Researcher: The target is a flagellar protein from Desulfuribacillus, possibly just one domain of it, and the binder is a 93-residue minibinder.

Target sequence: MSYDICSICGRFYAKDGQSYCGECRDKDKKEFNKLRTLVKQRPGILAFEASNQTGIPINTIMRYVKERRIYIAGDGKDSGKIYFRDTLPEDSRKRRWTND

Starting design: SSLPRLRAYKKFELHLKLNGFSKKETKDLVAYMKRKFDAVEVRSKKEDAVLVNFINHVITLVDFLKPSPNEVIILIDQAVMVAKTRIAQIRAN

This is the structural model for those sequences.
């Protein structure tokens, strides 16, 4: 069995195609679910406000964007607002990803 | 302004330059951020740390979103609004 290094905690873990060890994956899953619940209730919430309400660091929220688990609006007056794919405004279905 | 806050403003200036903002845009945006954050009343180091934290959040979003100068203004205004909410929460406890 080959090993990887967890990008969150730096520990070795058995290679399974994931970037995180099992413990960090479980912690991240619980943390992400807090964000998911909030954003589904309030699509277009500011990333700043979501961070403040959930306690999730802004860097972690941006990591979720890099991992394509959430979308962030990057232009105009809507800059900094976050959405899930199923909560995007109808006219946003033409966009592939906010990181494009 | 506290020393940590002054360092945060210098970091913001650096990141604007690294993201390709002009000299004039950088000067104007740094002045805007200072004006907006310095107007927030703080009563403790803990409250000042909230301001520093939200300045760093703006820097993070600038690096990630590559916003226009007007979009940076929007992000600054958003960050100040949420920072004031956080300070109010601290004072309520």
């Amino acid at each position: 069995m080959s090993y990887d290094i967890c990008s969150i905690c730096g520990r070795f873990y058995a290679k399974d195609g994931q970037s995180y060890c099992g413990e960090c994956r479980d912690k991240d899953k619980k943390e992400f679910n807090k964000l998911r619940t909030l954003v589904k209730q309030r699509p277009g919430i500011l990333a700043f406000e979501a961070s403040n309400q959930t306690g999730i660091p802004i860097n972690t929220i941006m990591r979720y964007v890099k991992e394509r688990r959430i979308y962030i609006a990057g232009d105009g007056k809507d800059s900094g607002k976050i959405y899930f794919r199923d909560t995007l405004p109808e006219d946003s279905r033409k966009r592939r990803w906010t990181n494009d | 302004s506290s020393l940590p806050r002054l360092r945060a403003y210098k970091k913001f200036e650096l990141h604007l330059k690294l993201n390709g903002f002009s000299k004039k845009e950088t000067k104007d945006l740094v002045a805007y951020m200072k004006r907006k954050f310095d107007a927030v009343e703080v009563r403790s180091k803990k409250e000042d740390a909230v301001l520093v934290n939200f300045i760093n959040h703006v820097i993070t979003l600038v690096d990630f979103l590559k916003p226009s100068p007007n979009e940076v203004i929007i992000l600054i205004d958003q960050a100040v609004m949420v920072a004031k909410t956080r300070i109010a929460q601290i004072r309520a406890n």

Where do they meet?

Modeller: The binder's third and fourth helices lie against a target surface that includes hydrophobic Phe48, Ile58, Met62 and Ile72, bordered by polar Glu49 and Asn52 and a loop around Gly76. All structures and outcomes here come from computation, not from experiment.

Researcher: What happens with serine in place of both Phe64 and Gln89 in the binder?

Modeller: The pair is predicted to be very harmful, and the mutant cannot be placed reliably on the target. Phe64, in the third helix, covers the target's Met62, Val65 and Lys66, while Gln89 only grazes its Asn52. Losing the ring is the likelier cause, though the mutations come together.

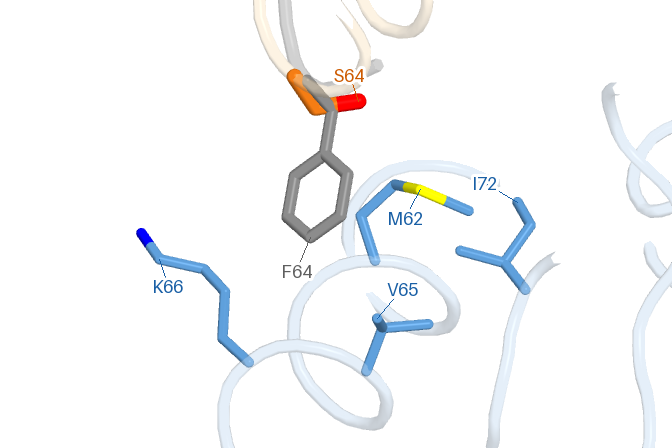
Serine in place of Phe64, overlaid on the earlier design's pose near Met62, Val65, Lys66 and Ile72, with the old side chain gray, the new one orange and target residues blue. Throughout, dashed lines are the polar contacts of just the one model drawn; a bond that most other predictions lack is treated as absent in the text.

Researcher: And isoleucine in place of the binder's Thr60?

Modeller: It is predicted to be harmless, with no real gain. Either side chain reaches from the third helix to the target's Ile58, and binder Leu75 picks up a contact with target Ser79. The starting design stays.

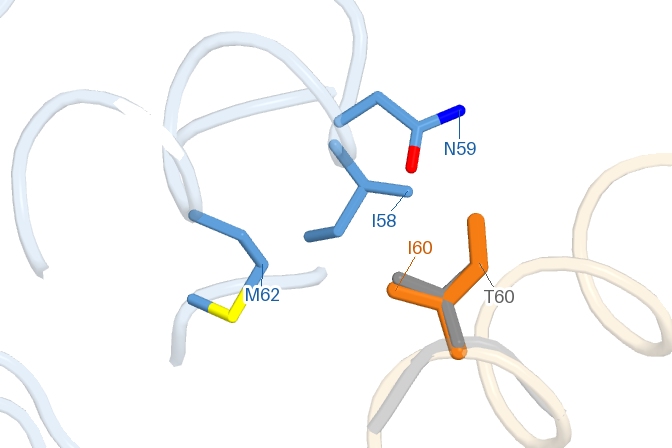
Isoleucine in place of Thr60, with the target's Ile58, Asn59 and Met62.

Researcher: What about methionine in place of His57, on the same helix?

Modeller: That mutation is computed to be favorable. Histidine touches the target's Phe48 and Ile58; methionine keeps both and reaches its Ser51 too. A flexible, nonpolar chain probably fits between these hydrophobic residues better than a polar ring. The best design so far now carries Met57.

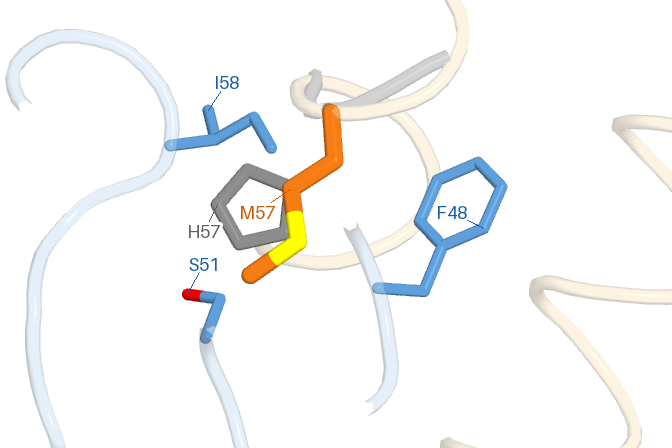
Methionine in place of His57, with the target's Phe48, Ser51 and Ile58.

Researcher: Suppose the binder has isoleucine in place of Phe54.

Modeller: The calculation strongly disfavors it. Phe54, in the third helix, rests against the target's Phe48 and Asn52, whereas isoleucine makes no lasting contact. Binder Val82 also loses target Glu49 and Asn52, which suggests that the ring helps seat the fourth helix as well.

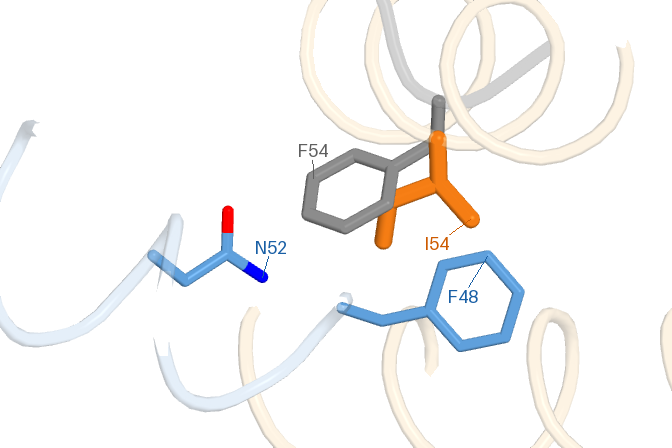
Isoleucine in place of Phe54, with the target's Phe48 and Asn52.

Researcher: How does phenylalanine in place of the binder's Leu65 fare?

Modeller: It is expected to hurt badly. Leucine, in the third helix, touches the target's Ile72 and Thr98, and phenylalanine spreads over its Met62, Ile72, Ile82 and Trp97. But binder Glu71 shifts to Trp97, giving up target Asp75 and a hydrogen bond to the Gly76 backbone. The extra bulk seems to disturb the neighboring loop contacts.

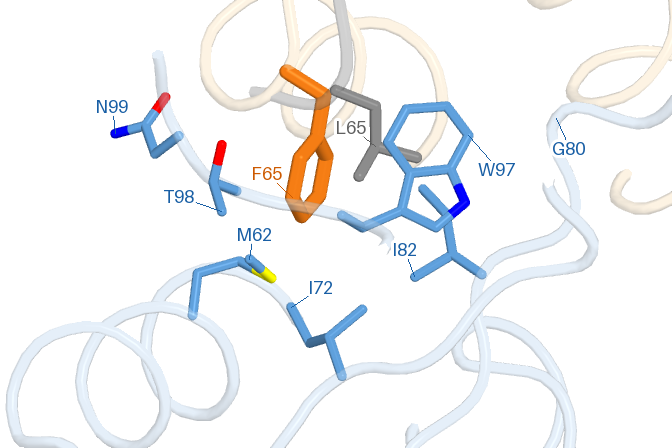
Phenylalanine in place of Leu65, with target residues including Met62, Ile72, Ile82 and Trp97.

Researcher: On the fourth helix, what of alanine in place of Val82, with histidine in place of Arg86?

Modeller: Together they are computed to be highly unfavorable, leaving no dependable model of the complex. Val82 sits against the target's Phe48, Glu49 and Asn52, and Arg86 also meets Asn52. Shortening both may strip this edge of its support, but their shares cannot be separated.

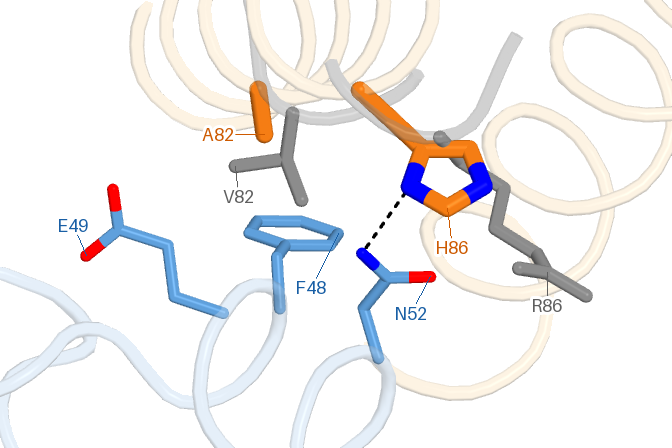
Alanine in place of Val82 and histidine in place of Arg86, with the target's Phe48, Glu49 and Asn52.

Researcher: And alanine in place of Glu71, with leucine in place of Ala79, on that same helix?

Modeller: This mutant is strongly disfavored by the calculation, and its position on the target is uncertain. Alanine cannot make Glu71's hydrogen bond to the target's Gly76 backbone. Ala79 lies against target Phe48, where leucine may not have room. Either could be responsible.

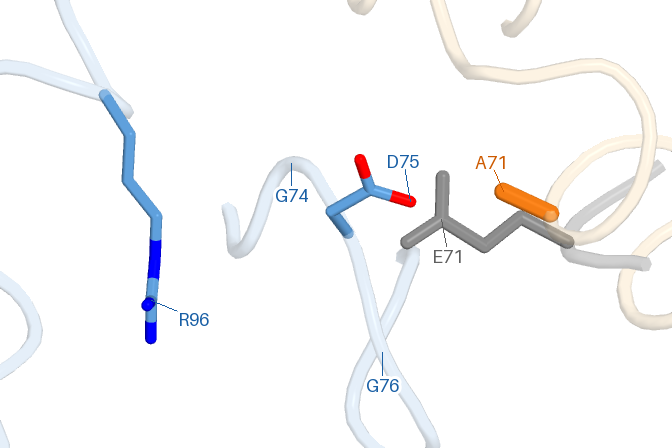
Alanine in place of Glu71, with the target's Gly74, Asp75, Gly76 and Arg96.

Researcher: What if the binder has asparagine in place of Ala79 and alanine in place of Gln89?

Modeller: The two are expected to hurt severely, and no trustworthy binding arrangement emerges. Gln89 is peripheral, so suspicion falls on pushing a larger, polar group against the target's Phe48. That would fit a tight space at position 79, though neither replacement there appears alone.

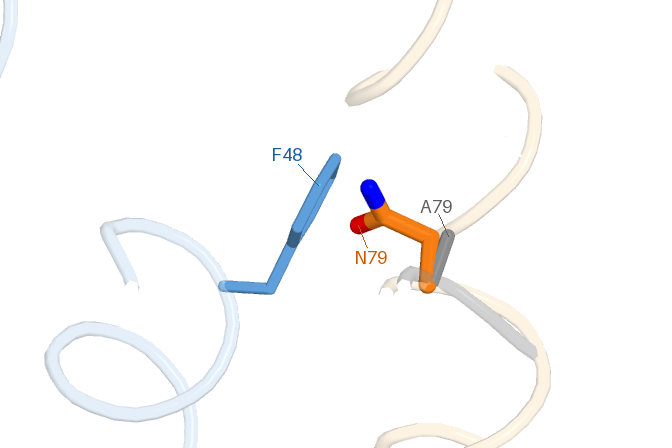
Asparagine in place of Ala79, overlaid on the earlier design's pose beside the target's Phe48.

Researcher: What does threonine in place of the binder's Ile74 do?

Modeller: The calculation is essentially indifferent to it. Ile74, in the fourth helix, just brushes the target's Gly76 and Lys77, and threonine brushes only Lys77. There is apparently little hydrophobic contact to lose. The mutation is not kept.

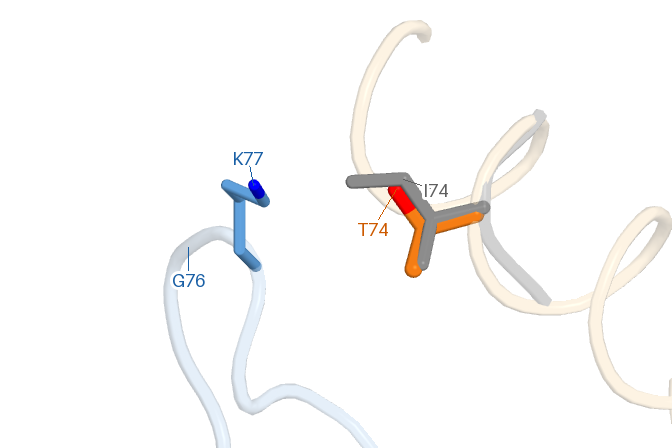
Threonine in place of Ile74, with the target's Gly76 and Lys77.

Researcher: How about valine in place of the binder's Phe64?

Modeller: Valine is predicted to be harmful. In the best design so far, the ring spans the target's Met62, Val65, Lys66 and Thr98, but valine reaches only Met62. Hydrophobic character seems insufficient here without the size to cover the patch.

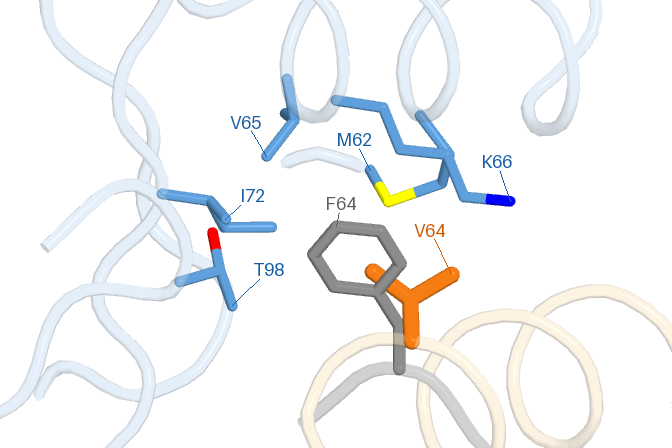
Valine in place of Phe64, with the target's Met62, Val65, Lys66, Ile72 and Thr98.

Researcher: And leucine in place of the binder's Phe54?

Modeller: It is computed to be very unfavorable. Leucine still touches the target's Phe48, but it loses target Asn52, as do binder Val82 and Arg86. As with isoleucine, an aliphatic chain appears unable to stand in for the broad, flat ring.

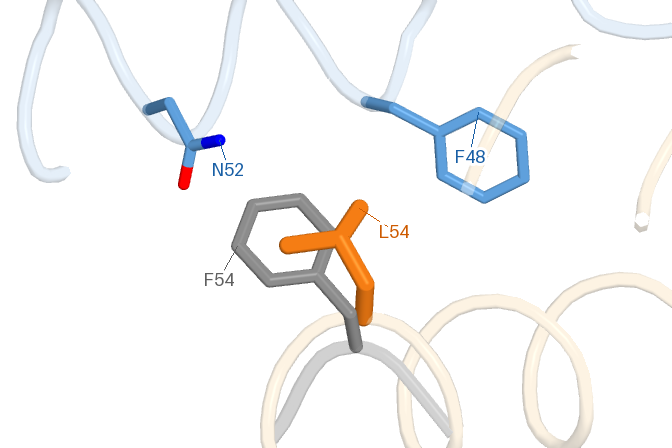
Leucine in place of Phe54, with the target's Phe48 and Asn52.

Researcher: Consider phenylalanine in place of Leu75 and leucine in place of Gln78, both in the fourth helix.

Modeller: A large harmful effect is predicted, with no convincing fit to the target. Leu75 contacts the target's Phe48, while Gln78 lies against its Leu46 and Phe48 and hydrogen bonds to its Ser79 backbone. Leucine cannot form that bond, and the new ring may crowd Phe48; one or both could matter.

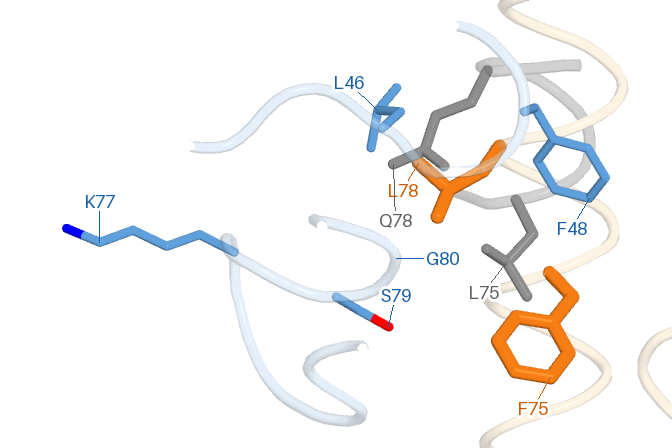
Phenylalanine in place of Leu75 and leucine in place of Gln78, with target residues including Leu46, Phe48 and Ser79.

Researcher: What about lysine in place of the binder's Arg7, together with isoleucine in place of Thr60?

Modeller: This combination is expected to help. Position 7, in the first helix, has no consistent target contact with either side chain. Ile60 keeps the target's Ile58 and adds its Asn59. That could contribute, but isoleucine alone makes little difference in the His57 design, so neither mutation can claim the gain. Both join Met57 in the best design so far.

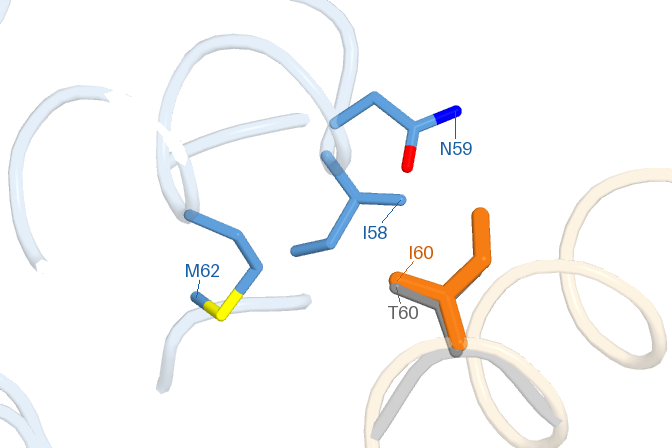
Isoleucine in place of Thr60, with the target's Ile58, Asn59 and Met62.

Researcher: From there, what follows from tryptophan in place of Ile60 and asparagine in place of Glu71?

Modeller: The calculation disfavors the pair. Tryptophan touches the same target residues as isoleucine, Ile58 and Asn59. Asparagine preserves the hydrogen bond to the target's Gly76 backbone but lacks the salt bridge that Glu71 makes with target Arg96 in this design. The missing charge is a plausible cause, as is tryptophan's bulk.

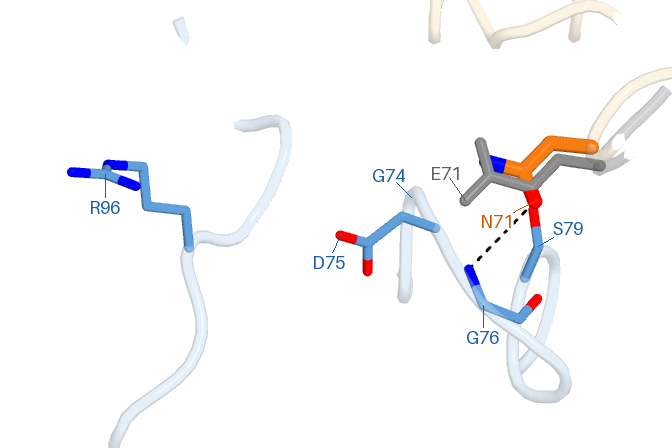
Asparagine in place of Glu71, with target residues including Asp75, Gly76 and Arg96.

Researcher: And serine in place of the binder's Phe54, with asparagine in place of Gln89?

Modeller: They are predicted to be highly harmful. Neither new residue holds a target contact, so position 54 no longer meets the target's Phe48. Binder Val82 and Arg86 lose target Asn52, although binder Leu65 gains target Thr98. The resemblance to the single Phe54 mutants points toward the missing ring.

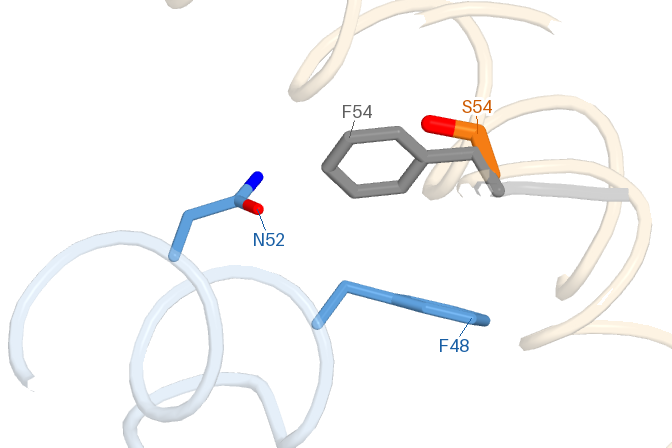
Serine in place of Phe54, with the target's Phe48 and Asn52.

Researcher: What of tyrosine in place of Ile60 and arginine in place of Met81 in the binder?

Modeller: This mutant is computed to be unfavorable. Tyrosine retains the target's Ile58 and Asn59 and adds its Met62. At position 81, in the fourth helix, old and new side chains both only skim target Leu46. The contacts do not explain the decline.

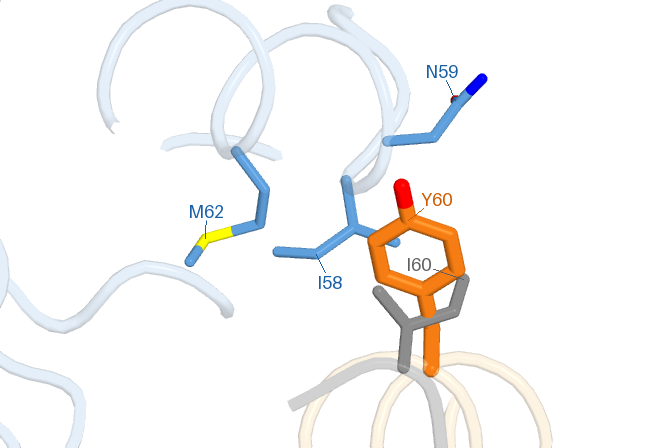
Tyrosine in place of Ile60, with the target's Ile58, Asn59 and Met62.

Researcher: How does the binder do with glutamate in place of Ile74 and asparagine in place of Val82?

Modeller: Those mutations are expected to hurt a great deal. Glutamate makes fuller contact with the target's Lys77, but asparagine keeps only target Phe48, losing Glu49 and Asn52. Since position 74 tolerates polar threonine, losing valine's compact nonpolar fit seems the likelier cause, though it is not isolated.

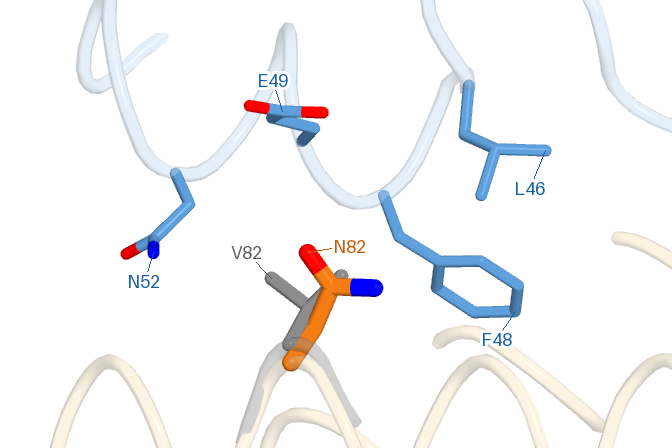
Asparagine in place of Val82, with the target's Leu46, Phe48, Glu49 and Asn52.

Researcher: And aspartate in place of the binder's Leu65?

Modeller: Aspartate is heavily disfavored by the calculation, and the binder's placement becomes unreliable. Leucine nestles against the target's Ile72 and makes a backbone hydrogen bond to its Arg96. Burying a charge beside Ile72 is probably costly. Given the phenylalanine result, the site seems to need both nonpolar character and moderate size.

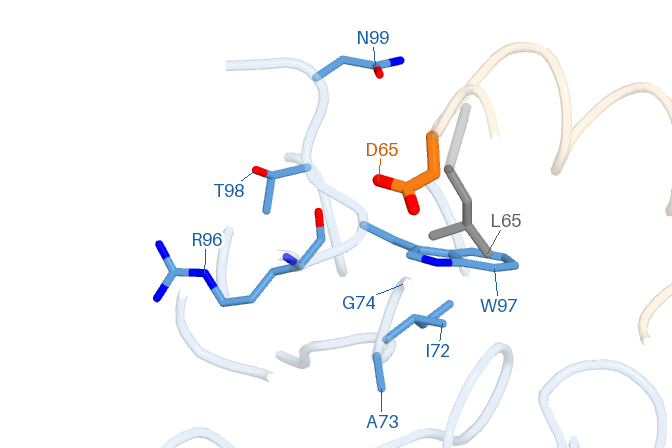
Aspartate in place of Leu65, with target residues including Ile72, Arg96 and Trp97.

Researcher: What happens with phenylalanine in place of the binder's Leu61 and alanine in place of Glu71?

Modeller: The pair is computed to be strongly unfavorable. Leu61, in the third helix, touches the target's Phe48 and Met62, and phenylalanine adds its Ala47 and Ile58, but binder Leu65 loses target Ile72. Alanine forfeits the Gly76 hydrogen bond and the Arg96 salt bridge, although binder Ser68 gains a hydrogen bond to target Asp75. Crowding and lost polar contacts may both contribute.

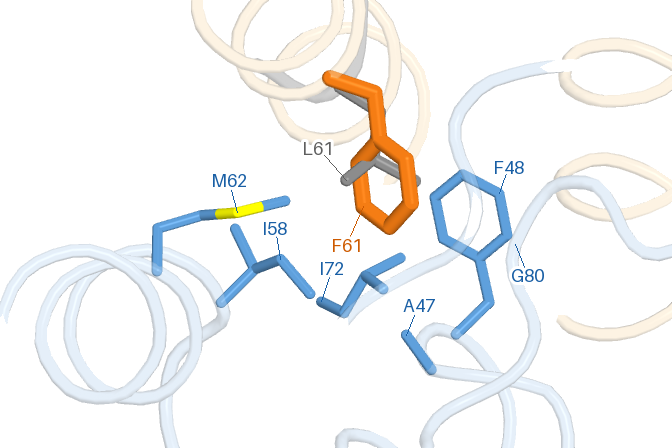
Phenylalanine in place of Leu61, with target residues including Ala47, Phe48, Ile58, Met62 and Ile72.

Researcher: Which design comes out best overall?

Modeller: The one with lysine in place of Arg7, methionine in place of His57 and isoleucine in place of Thr60. It is strongly favored over the start by the calculation, and its interface is predicted with confidence.

Final design: SSLPRLKAYKKFELHLKLNGFSKKETKDLVAYMKRKFDAVEVRSKKEDAVLVNFINMVIILVDFLKPSPNEVIILIDQAVMVAKTRIAQIRAN

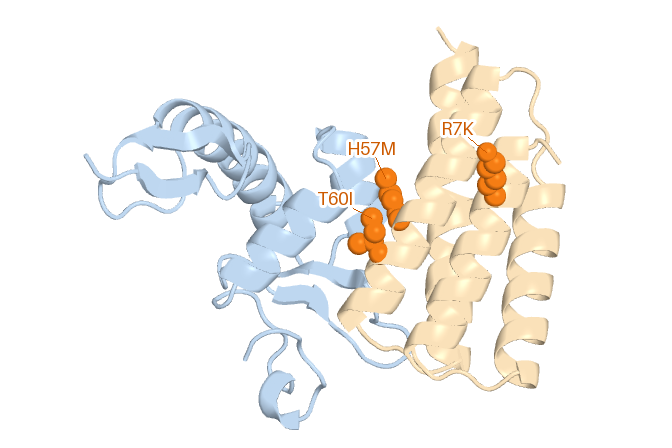
The whole final complex, with the target pale blue, the binder pale orange and the side chains that differ from the start as orange spheres.

Researcher: So what does this target want from a binder?

Modeller: The predictions favor a close-fitting, largely nonpolar cradle around the target's Phe48, formed by binder Phe54, Met57, Val58, Leu61, Leu75, Ala79 and Val82. Single mutations support an aromatic ring at 54 and methionine over histidine at 57. They also support a large ring at 64, over target Met62 and Val65, and a medium hydrophobic chain at 65, against target Ile72.

Paired mutations suggest, less firmly, keeping position 79 small, valine at 82 and isoleucine at 60. They also favor retaining binder Glu71 and Gln78, which hydrogen bond to the target's loop backbone, with Glu71 also pairing with target Arg96. Position 74 looks tolerant. The predictions argue against shrinking the rings at 54 and 64, putting polar groups into the hydrophobic core, or enlarging its leucines, since added contacts can come at the expense of neighboring ones.